# Editing a minibinder against a sugar transporter ATPase

The target was the ABC-type sugar transport system ATPase subunit from Rhizobium mongolense.

Target sequence: MNLFEGRVGEGQFHLDQGVMLPLPPCETPADVHTYGVRPEHLTISETGIPATVLVVEPTGAETHVVMLIGSQTAAMVLHDRVTLRLGEAIKVVPDLSKTHLFSSKGMRLN

Starting binder sequence: DDEAAEYYRLFLRQFREEVRIAARAGNRELLRQILARFNRRFRALRDDSRAFRRFRRRFLRAYRRAARRA

Computed backbone of the complex, before any changes:
Amino acid sequence: MNLFEGRVGEGQFHLDQGVMLPLPPCETPADVHTYGVRPEHLTISETGIPATVLVVEPTGAETHVVMLIGSQTAAMVLHDRVTLRLGEAIKVVPDLSKTHLFSSKGMRLN
Amino acid sequence: DDEAAEYYRLFLRQFREEVRIAARAGNRELLRQILARFNRRFRALRDDSRAFRRFRRRFLRAYRRAARRA
Repeated sequence: MNLFEGRVGEGQFHLDQGVMLPLPPCETPADVHTYGVRPEHLTISETGIPATVLVVEPTGAETHVVMLIGSQTAAMVLHDRVTLRLGEAIKVVPDLSKTHLFSSKGMRLN
Repeated sequence: DDEAAEYYRLFLRQFREEVRIAARAGNRELLRQILARFNRRFRALRDDSRAFRRFRRRFLRAYRRAARRA
């Protein structure tokens, strides 16, 4: 599971470098410091969170990607055969029904 | 507190996965970035629970192993 460090503000989760992650519209706990999303719950899209490809690892039926989002590394697993190049700029979107929120002390909030 | 044990398990799993991918790619600079980021996060955690002590031991062992490859 990817674990992003940041703060909630204006209905979004703010990372460094001005990068923002979408939050579910129903809940905004005040003490959110960690945003979790599994690699398999991220997809490539025409719009979304900017990411830079750092590693591409094909594993047969899956493609494992390590990418940079702001200053933070993250993993994504794609079930389709996708051609990605090192250093490529892509956009990714999380499945909002699959987000995991934790407090500054690591306590689950959702 | 033992309630944070889920977070510690997820933290350690993510650390090991990112280290594995960077190491298999032979990307030592990425490995150093991963080490620095996870160590910074680890040091920001302040807990004296049994769950945290178990987590700290496991993380430090995994961290030292990964650091030898950077």

All structures and outcomes described here were predicted by computation, and none was measured.

## Step 1. Glu3Arg + Arg41Tyr

With Glu3Arg + Arg41Tyr in place, predicted binding fell sharply. Binder Glu3, in the opening loop, had rested against target Met107. Binder Arg41, on helix 2, had formed a salt bridge with target Glu5 and hydrogen bonds to the target's Gln72 and Leu3 backbone. The variant could not be placed reliably, so its contacts offered no explanation, and the starting design was kept.

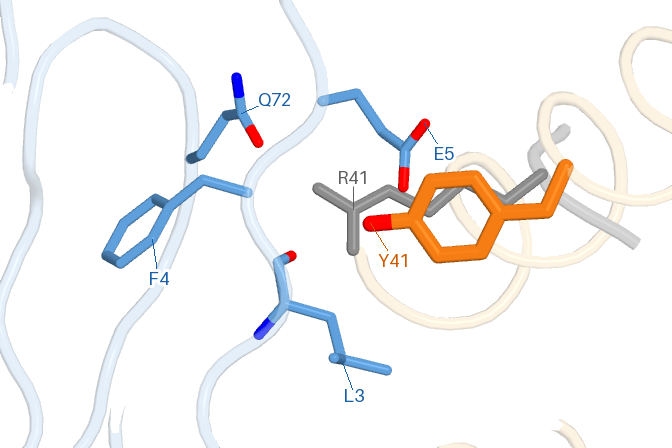
Arg41Tyr laid onto the earlier design's pose, with the old side chain gray, the new one orange, and target Leu3, Phe4, Glu5 and Gln72 blue. Throughout, dashed lines are the polar contacts of just the one model drawn; the text counts only contacts that most of the models share.

## Step 2. Glu6Trp + Glu17Ser

For the Glu6Trp + Glu17Ser variant, the computed affinity declined steeply. On helix 1, binder Glu6 had paired with target Arg108, while binder Glu17 had only grazed target His64. Tryptophan cannot form that salt bridge, a possible cost, but no trustworthy pose was available to check. Both edits were dropped.

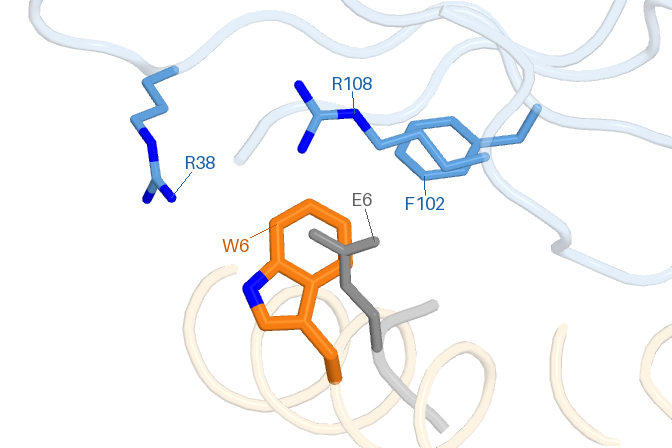
Glu6Trp with target Arg38, Phe102 and Arg108.

## Step 3. Arg13Gln + Arg41Tyr

The binder bearing Arg13Gln + Arg41Tyr was predicted to engage the target less tightly than the best design so far, and was set aside. Binder Gln13 removed a positive charge near target Arg38 but found no lasting partner. Binder Tyr41 kept the hydrogen bonds to target Leu3 and Gln72 and lay against target Phe4, but lost the salt bridge to target Glu5. That loss may have outweighed the relief from repulsion.

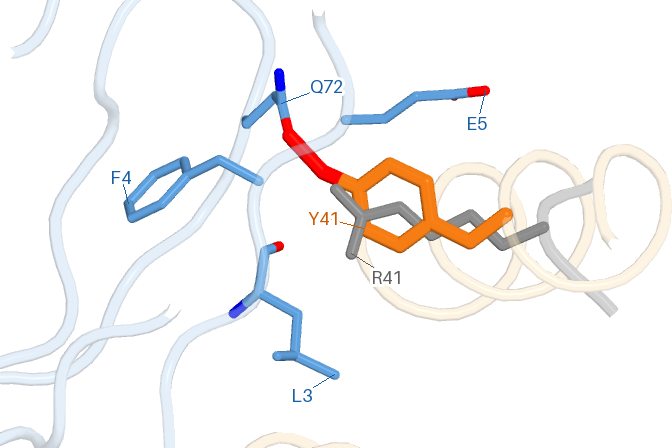
Arg41Tyr with target Leu3, Phe4, Glu5 and Gln72.

## Step 4. Gln14Asn + Arg37Lys

For modelled binding, Gln14Asn + Arg37Lys was detrimental. On helix 1, the shorter Asn14 still hydrogen-bonded to target Asn2 but no longer to the backbone of target Met1. On helix 2, Lys37 kept arginine's hydrogen bonds to target Thr73 but lost its close fit against target Gln72 and Thr73. Either loss could have mattered, and neither edit was kept.

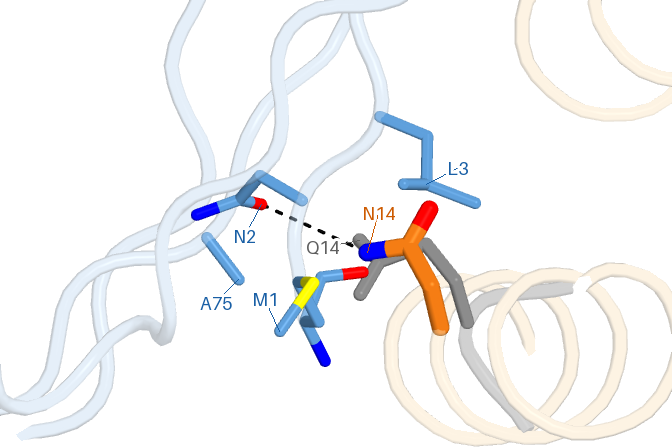
Gln14Asn with target Met1, Asn2, Leu3 and Ala75.

## Step 5. Glu3Lys + Gln14Ile

All told, the Glu3Lys + Gln14Ile variant was predicted to bind far more weakly, and was discarded. Binder Lys3 reversed the charge beside target Met107, and binder Ile14 lacked the amide suited to hydrogen bonding with target Met1 and Asn2. With the binder's placement uncertain, the cause stayed unresolved.

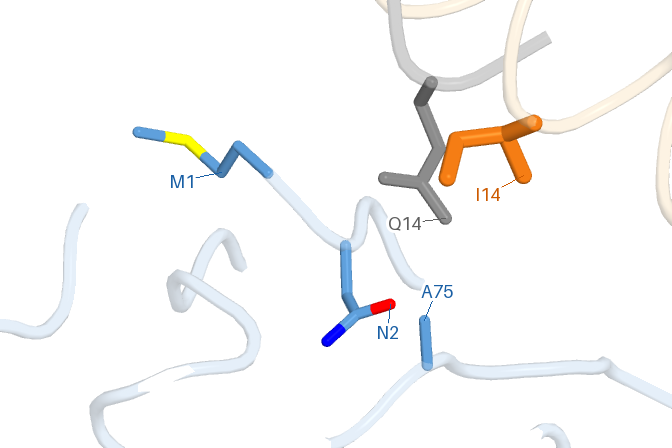
Gln14Ile with target Met1, Asn2 and Ala75.

## Step 6. Gln33Arg + Arg37Glu

The prediction was that Gln33Arg + Arg37Glu strengthened binding, making this the best design so far. On helix 2, Gln33 had made no persistent contact, whereas the longer Arg33 lay against target Leu68 and Thr73. Binder Glu37 gave up arginine's hydrogen bonds to target Thr73 and only brushed target Gln72.

Elsewhere, binder Arg40 took over the salt bridge to target Glu5 from binder Arg41, and binder Ile21 gained contact with target Glu57. The added reach at position 33 was a plausible source of the gain, though the edits were not tested apart.

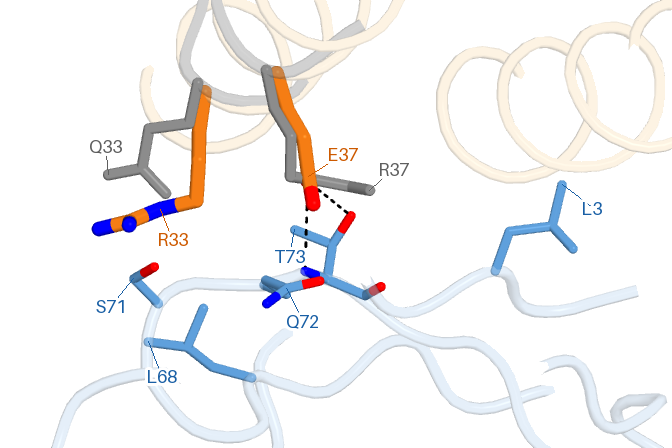
Gln33Arg + Arg37Glu with target Leu68, Ser71, Gln72 and Thr73.

## Step 7. Gln14Asn + Arg41Lys

With Gln14Asn + Arg41Lys in place, predicted binding stayed about level. Binder Asn14 still touched target Met1 and Asn2, without glutamine's hydrogen bonds. Binder Lys41 held the bond to the backbone of target Leu3 but lost the one to target Gln72. The contacts did not explain why these losses cost so little. The step 6 design was retained.

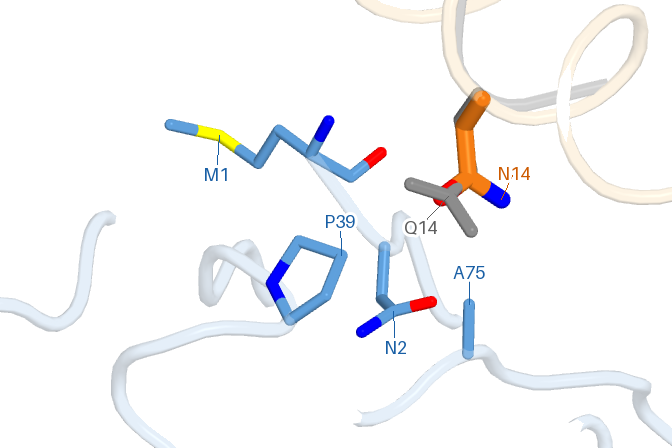
Gln14Asn with target Met1, Asn2, Pro39 and Ala75.

## Step 8. Arg20Tyr + Arg41Met

For the Arg20Tyr + Arg41Met variant, the modelled affinity declined greatly. Arg20, on helix 1, had formed a salt bridge with target Glu57, and binder Arg41 had hydrogen-bonded to target Leu3 and Gln72, beside target Glu5. Removing positive charge near both acidic residues may have been too much, although no dependable pose emerged. The edits were dropped.

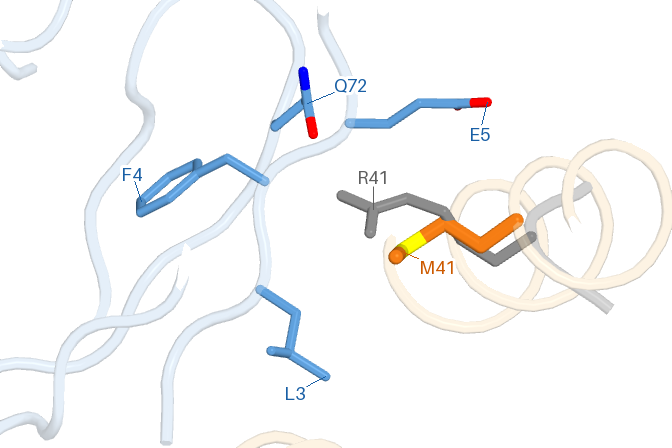
Arg41Met with target Leu3, Phe4, Glu5 and Gln72.

## Step 9. Gln14His + Glu37Gln

The binder bearing Gln14His + Glu37Gln was expected to engage the target about as tightly as the best design so far. Binder His14 preserved the hydrogen bond to the backbone of target Met1, and binder Gln37 added bonds to target Ser71 and Thr73. Bonds from binder positions 14 and 41 to target Asn2 and Gln72, respectively, disappeared. Gains and losses may have cancelled, and the step 6 design stood.

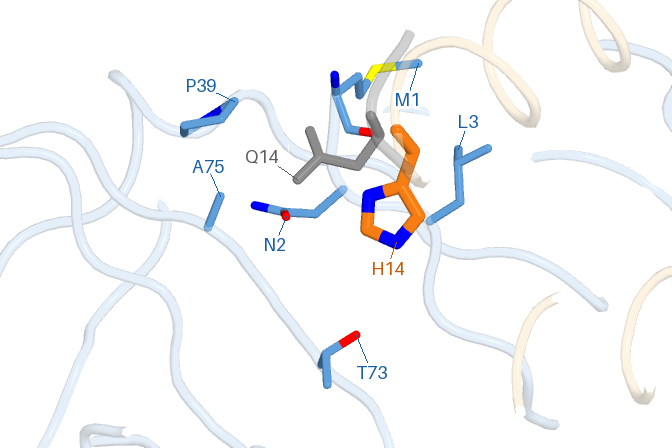
Gln14His with target Met1, Asn2, Leu3 and Ala75.

## Step 10. Gln14Met + Asn27Tyr

For predicted binding, Gln14Met + Asn27Tyr was strongly detrimental, and was not kept. Binder Met14 nestled against target Met1, Asn2 and Leu3 without hydrogen bonding. In a binder loop, Tyr27 leaned on target Val55, which asparagine had only skimmed. Meanwhile binder Leu10 lost contact with target Met1, and binder Ala25 with target Val55. Since step 7 had tolerated losing the hydrogen bonds at position 14, displaced neighbours or a nonpolar group at a polar site seemed likelier causes.

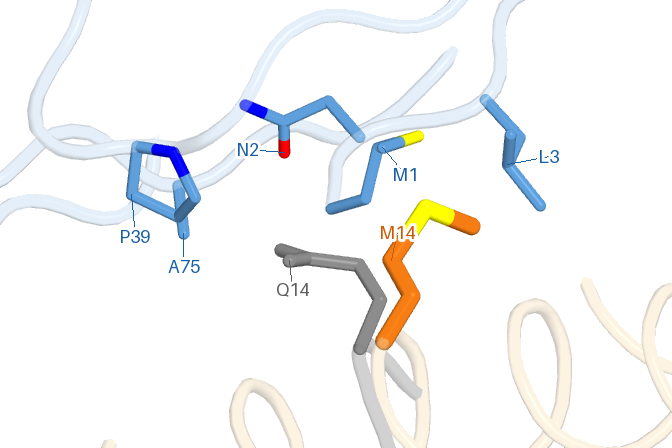
Gln14Met with target Met1, Asn2, Leu3 and Pro39.

## Step 11. Ala4Glu + Leu30Asp

All told, the Ala4Glu + Leu30Asp variant was computed to bind much more weakly, and was discarded. Ala4, on helix 1, had lightly touched target Lys105 and Met107, while Leu30, on helix 2, had sat against target Leu54 and Val66. Burying a charged aspartate on that hydrophobic patch would probably be costly, but the pose was too uncertain to confirm this.

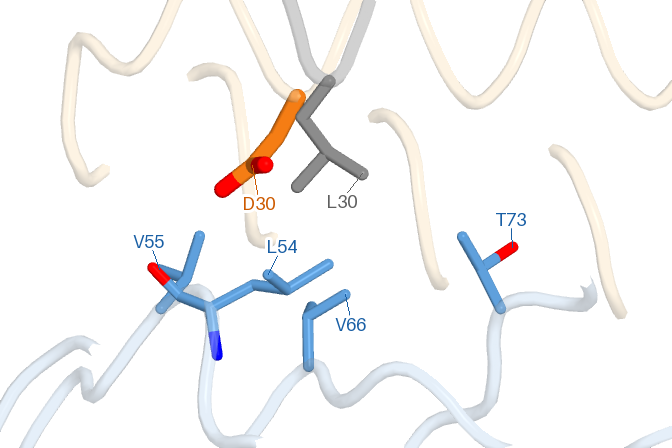
Leu30Asp with target Leu54, Val55, Val66 and Thr73.

## Step 12. Arg41Lys + Ala44Arg

The expectation from modelling was that Arg41Lys + Ala44Arg strengthened binding, and both edits were carried forward. Binder Lys41 maintained the hydrogen bonds to the target's Leu3 backbone and Gln72. One helical turn along, Ala44 had scarcely reached target Glu5, whereas Arg44 lay against it and formed a salt bridge. That charge pair was a likely contributor, although Ala44Arg was never tried alone.

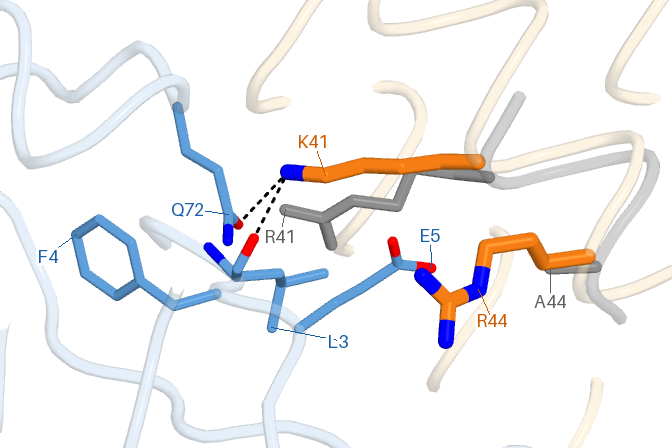
Arg41Lys + Ala44Arg with target Leu3, Phe4, Glu5 and Gln72.

## Step 13. Tyr7Gln + Arg20Lys

With Tyr7Gln + Arg20Lys in place, computed binding fell. On helix 1, Tyr7 had spread across target Leu3, Thr34, Phe102 and Gly106. Gln7 hydrogen-bonded to target Thr34 and still met target Gly106, but left the target's hydrophobic Leu3 and Phe102. Binder Lys20 lost the salt bridge to target Glu57. The new hydrogen bond apparently could not offset these losses, so the step 12 design remained.

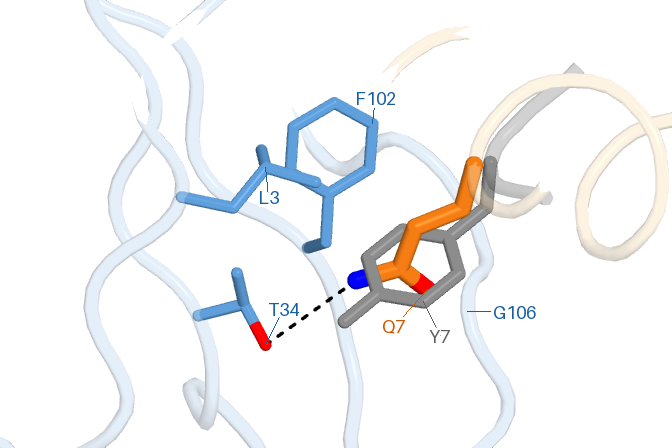
Tyr7Gln with target Leu3, Thr34, Phe102 and Gly106.

## Step 14. Ala4Gln + Lys41Phe

For the Ala4Gln + Lys41Phe variant, the predicted affinity declined. Binder Gln4, like alanine, stayed at the fringe near target Lys105. Binder Phe41, whose ring has no hydrogen-bond donor, lost the bonds to target Leu3 and Gln72 and hardly met target Glu5. Binder Glu6 and Tyr7 also parted from target Arg108 and Leu3, respectively, suggesting a wider loosening. Neither edit was kept.

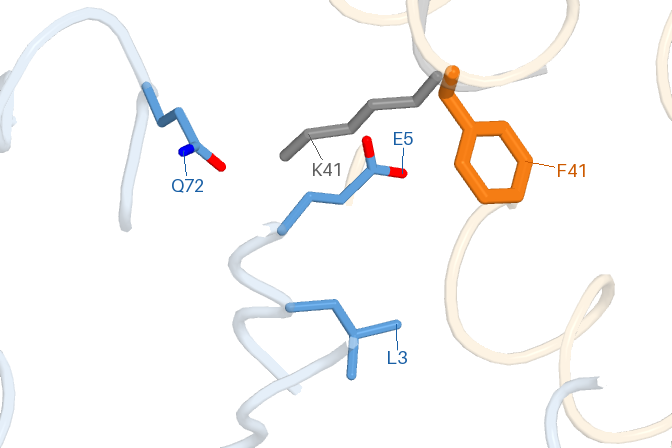
Lys41Phe with target Leu3, Glu5 and Gln72.

## Step 15. Glu17Phe + Ile21Leu

The binder bearing Glu17Phe + Ile21Leu was predicted to engage the target far more tightly than the best design so far, and replaced it. On helix 1, Glu17 had lacked a stable partner, but Phe17 settled against target His64, Ala75 and Val77. Binder Leu21 kept isoleucine's contacts with target Glu57 and Val66 and exchanged target Val55 for His64.

Together, the edits probably shielded a largely nonpolar patch of the target's strands from water. Binder Arg13 also no longer sat close to the like-charged target Arg38. The gain came despite binder Arg20 losing its salt bridge to target Glu57.

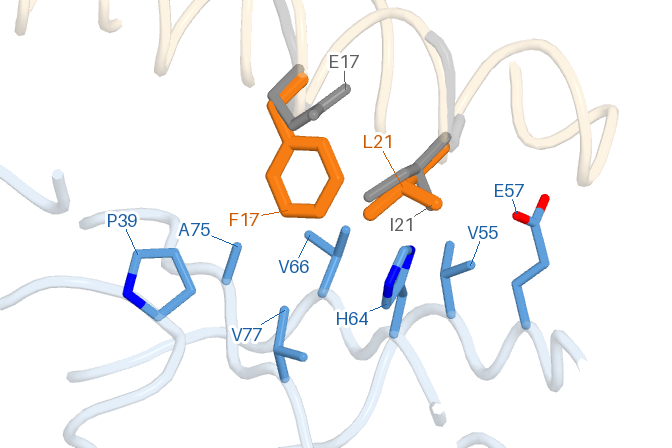
Glu17Phe + Ile21Leu with target Val55, Glu57, His64, Val66, Ala75 and Val77.

## Step 16. Tyr7Phe + Glu37Gln

For modelled binding, Tyr7Phe + Glu37Gln was roughly neutral. Binder Phe7 covered the same target residues as tyrosine, suggesting that the hydroxyl was dispensable. Binder Glu37 had by now come to lie against target Gln72 and hydrogen-bond to target Thr73, and Gln37 did likewise. The step 15 design was retained.

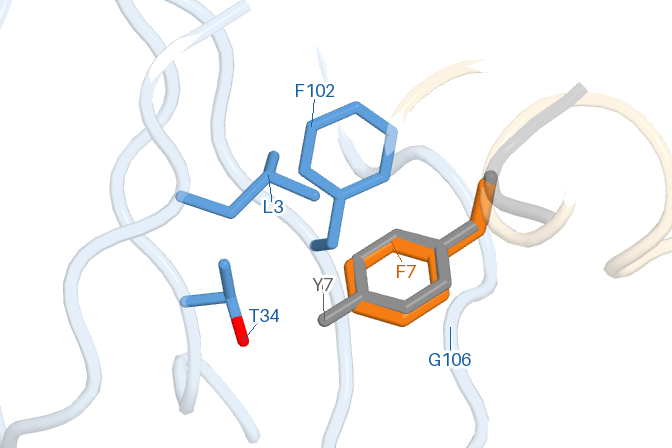
Tyr7Phe with target Leu3, Thr34, Phe102 and Gly106.

## Step 17. Tyr7Met + Phe52Tyr

All told, the Tyr7Met + Phe52Tyr variant was predicted to bind much as before, and was not adopted. Binder Met7 held on to target Phe102 and Gly106 while losing target Leu3 and Thr34. Position 52, on helix 3, made no sustained contact with either side chain. Set beside step 13, this suggested that hydrophobic contact with target Phe102 mattered more than an aromatic ring.

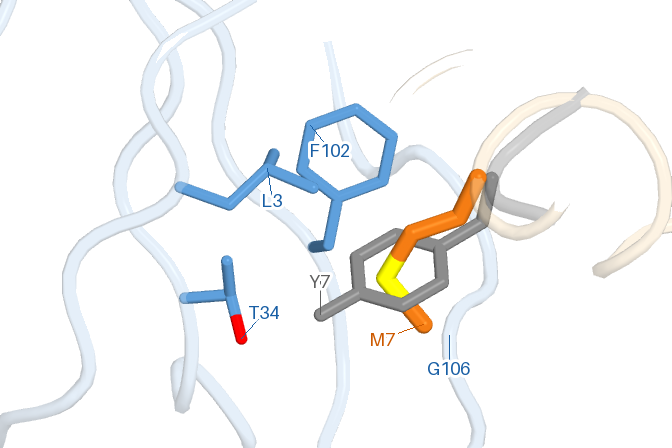
Tyr7Met with target Leu3, Thr34, Phe102 and Gly106.

## Step 18. Glu6Asp + Leu30Phe

The prediction was that Glu6Asp + Leu30Phe greatly weakened binding, and the edits were dropped. The binder's shorter Asp6 no longer reached target Arg108. Binder Phe30 added target Val55 and Thr73 to leucine's contacts, but binder Phe17 lost target Val77, binder Glu18 fitted less closely against target Thr73, and binder Lys41 lost its bond to target Gln72. The bulky ring may have shifted the helices, compounding the missing salt bridge.

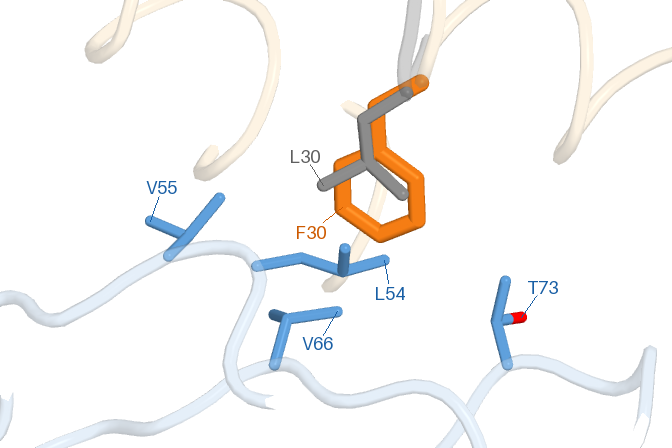
Leu30Phe with target Leu54, Val55, Val66 and Thr73.

## The final design

The step 15 design was the best overall, with far stronger predicted binding than the start. It carried Glu17Phe + Ile21Leu + Gln33Arg + Arg37Glu + Arg41Lys + Ala44Arg, and its interface was modelled with confidence.

Final binder sequence: DDEAAEYYRLFLRQFRFEVRLAARAGNRELLRRILAEFNRKFRRLRDDSRAFRRFRRRFLRAYRRAARRA

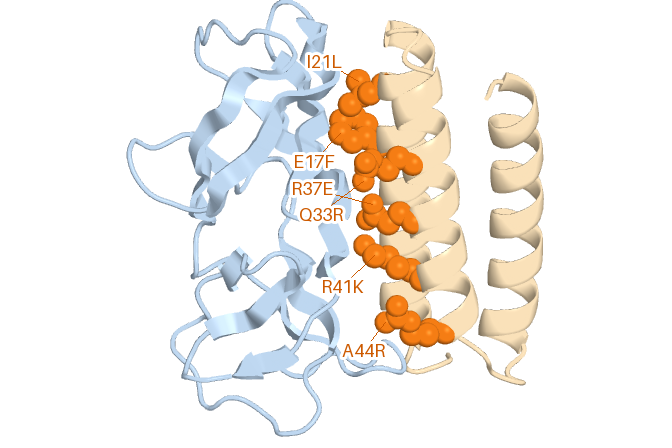
The whole final complex, with the target pale blue, the binder pale orange, and side chains that differ from the start as orange spheres.

## What this target wants from a binder

The predictions favored well-fitted hydrophobic side chains over the target's strands: binder Phe17 and Leu21 across target His64, Val66, Ala75 and Val77, and binder Leu30 against target Leu54 and Val66. Binder position 7 suited a large, mostly nonpolar residue facing target Phe102, with tyrosine, phenylalanine and methionine faring alike.

Around these, they favored polar side chains with enough reach. Binder Gln14 hydrogen-bonded to the target's N-terminus, and histidine was tolerated there, while asparagine gave mixed results. Binder Arg33, with glutamate or glutamine at 37, covered the area around target Thr73. Lysine or arginine at binder position 41 bonded to the backbone of target Leu3. Salt bridges joined binder Arg40 and Arg44 to target Glu5, binder Arg24 to target Glu57, and binder Glu6 to target Arg108.

The predictions disfavored variants with charge or extra bulk at binder position 30, a nonpolar residue at 14, an uncharged residue at 41, glutamine at 7, a positive charge at 3, or a replacement for Glu6 or Arg20. Because edits always came in pairs, each of these preferences remained an inference.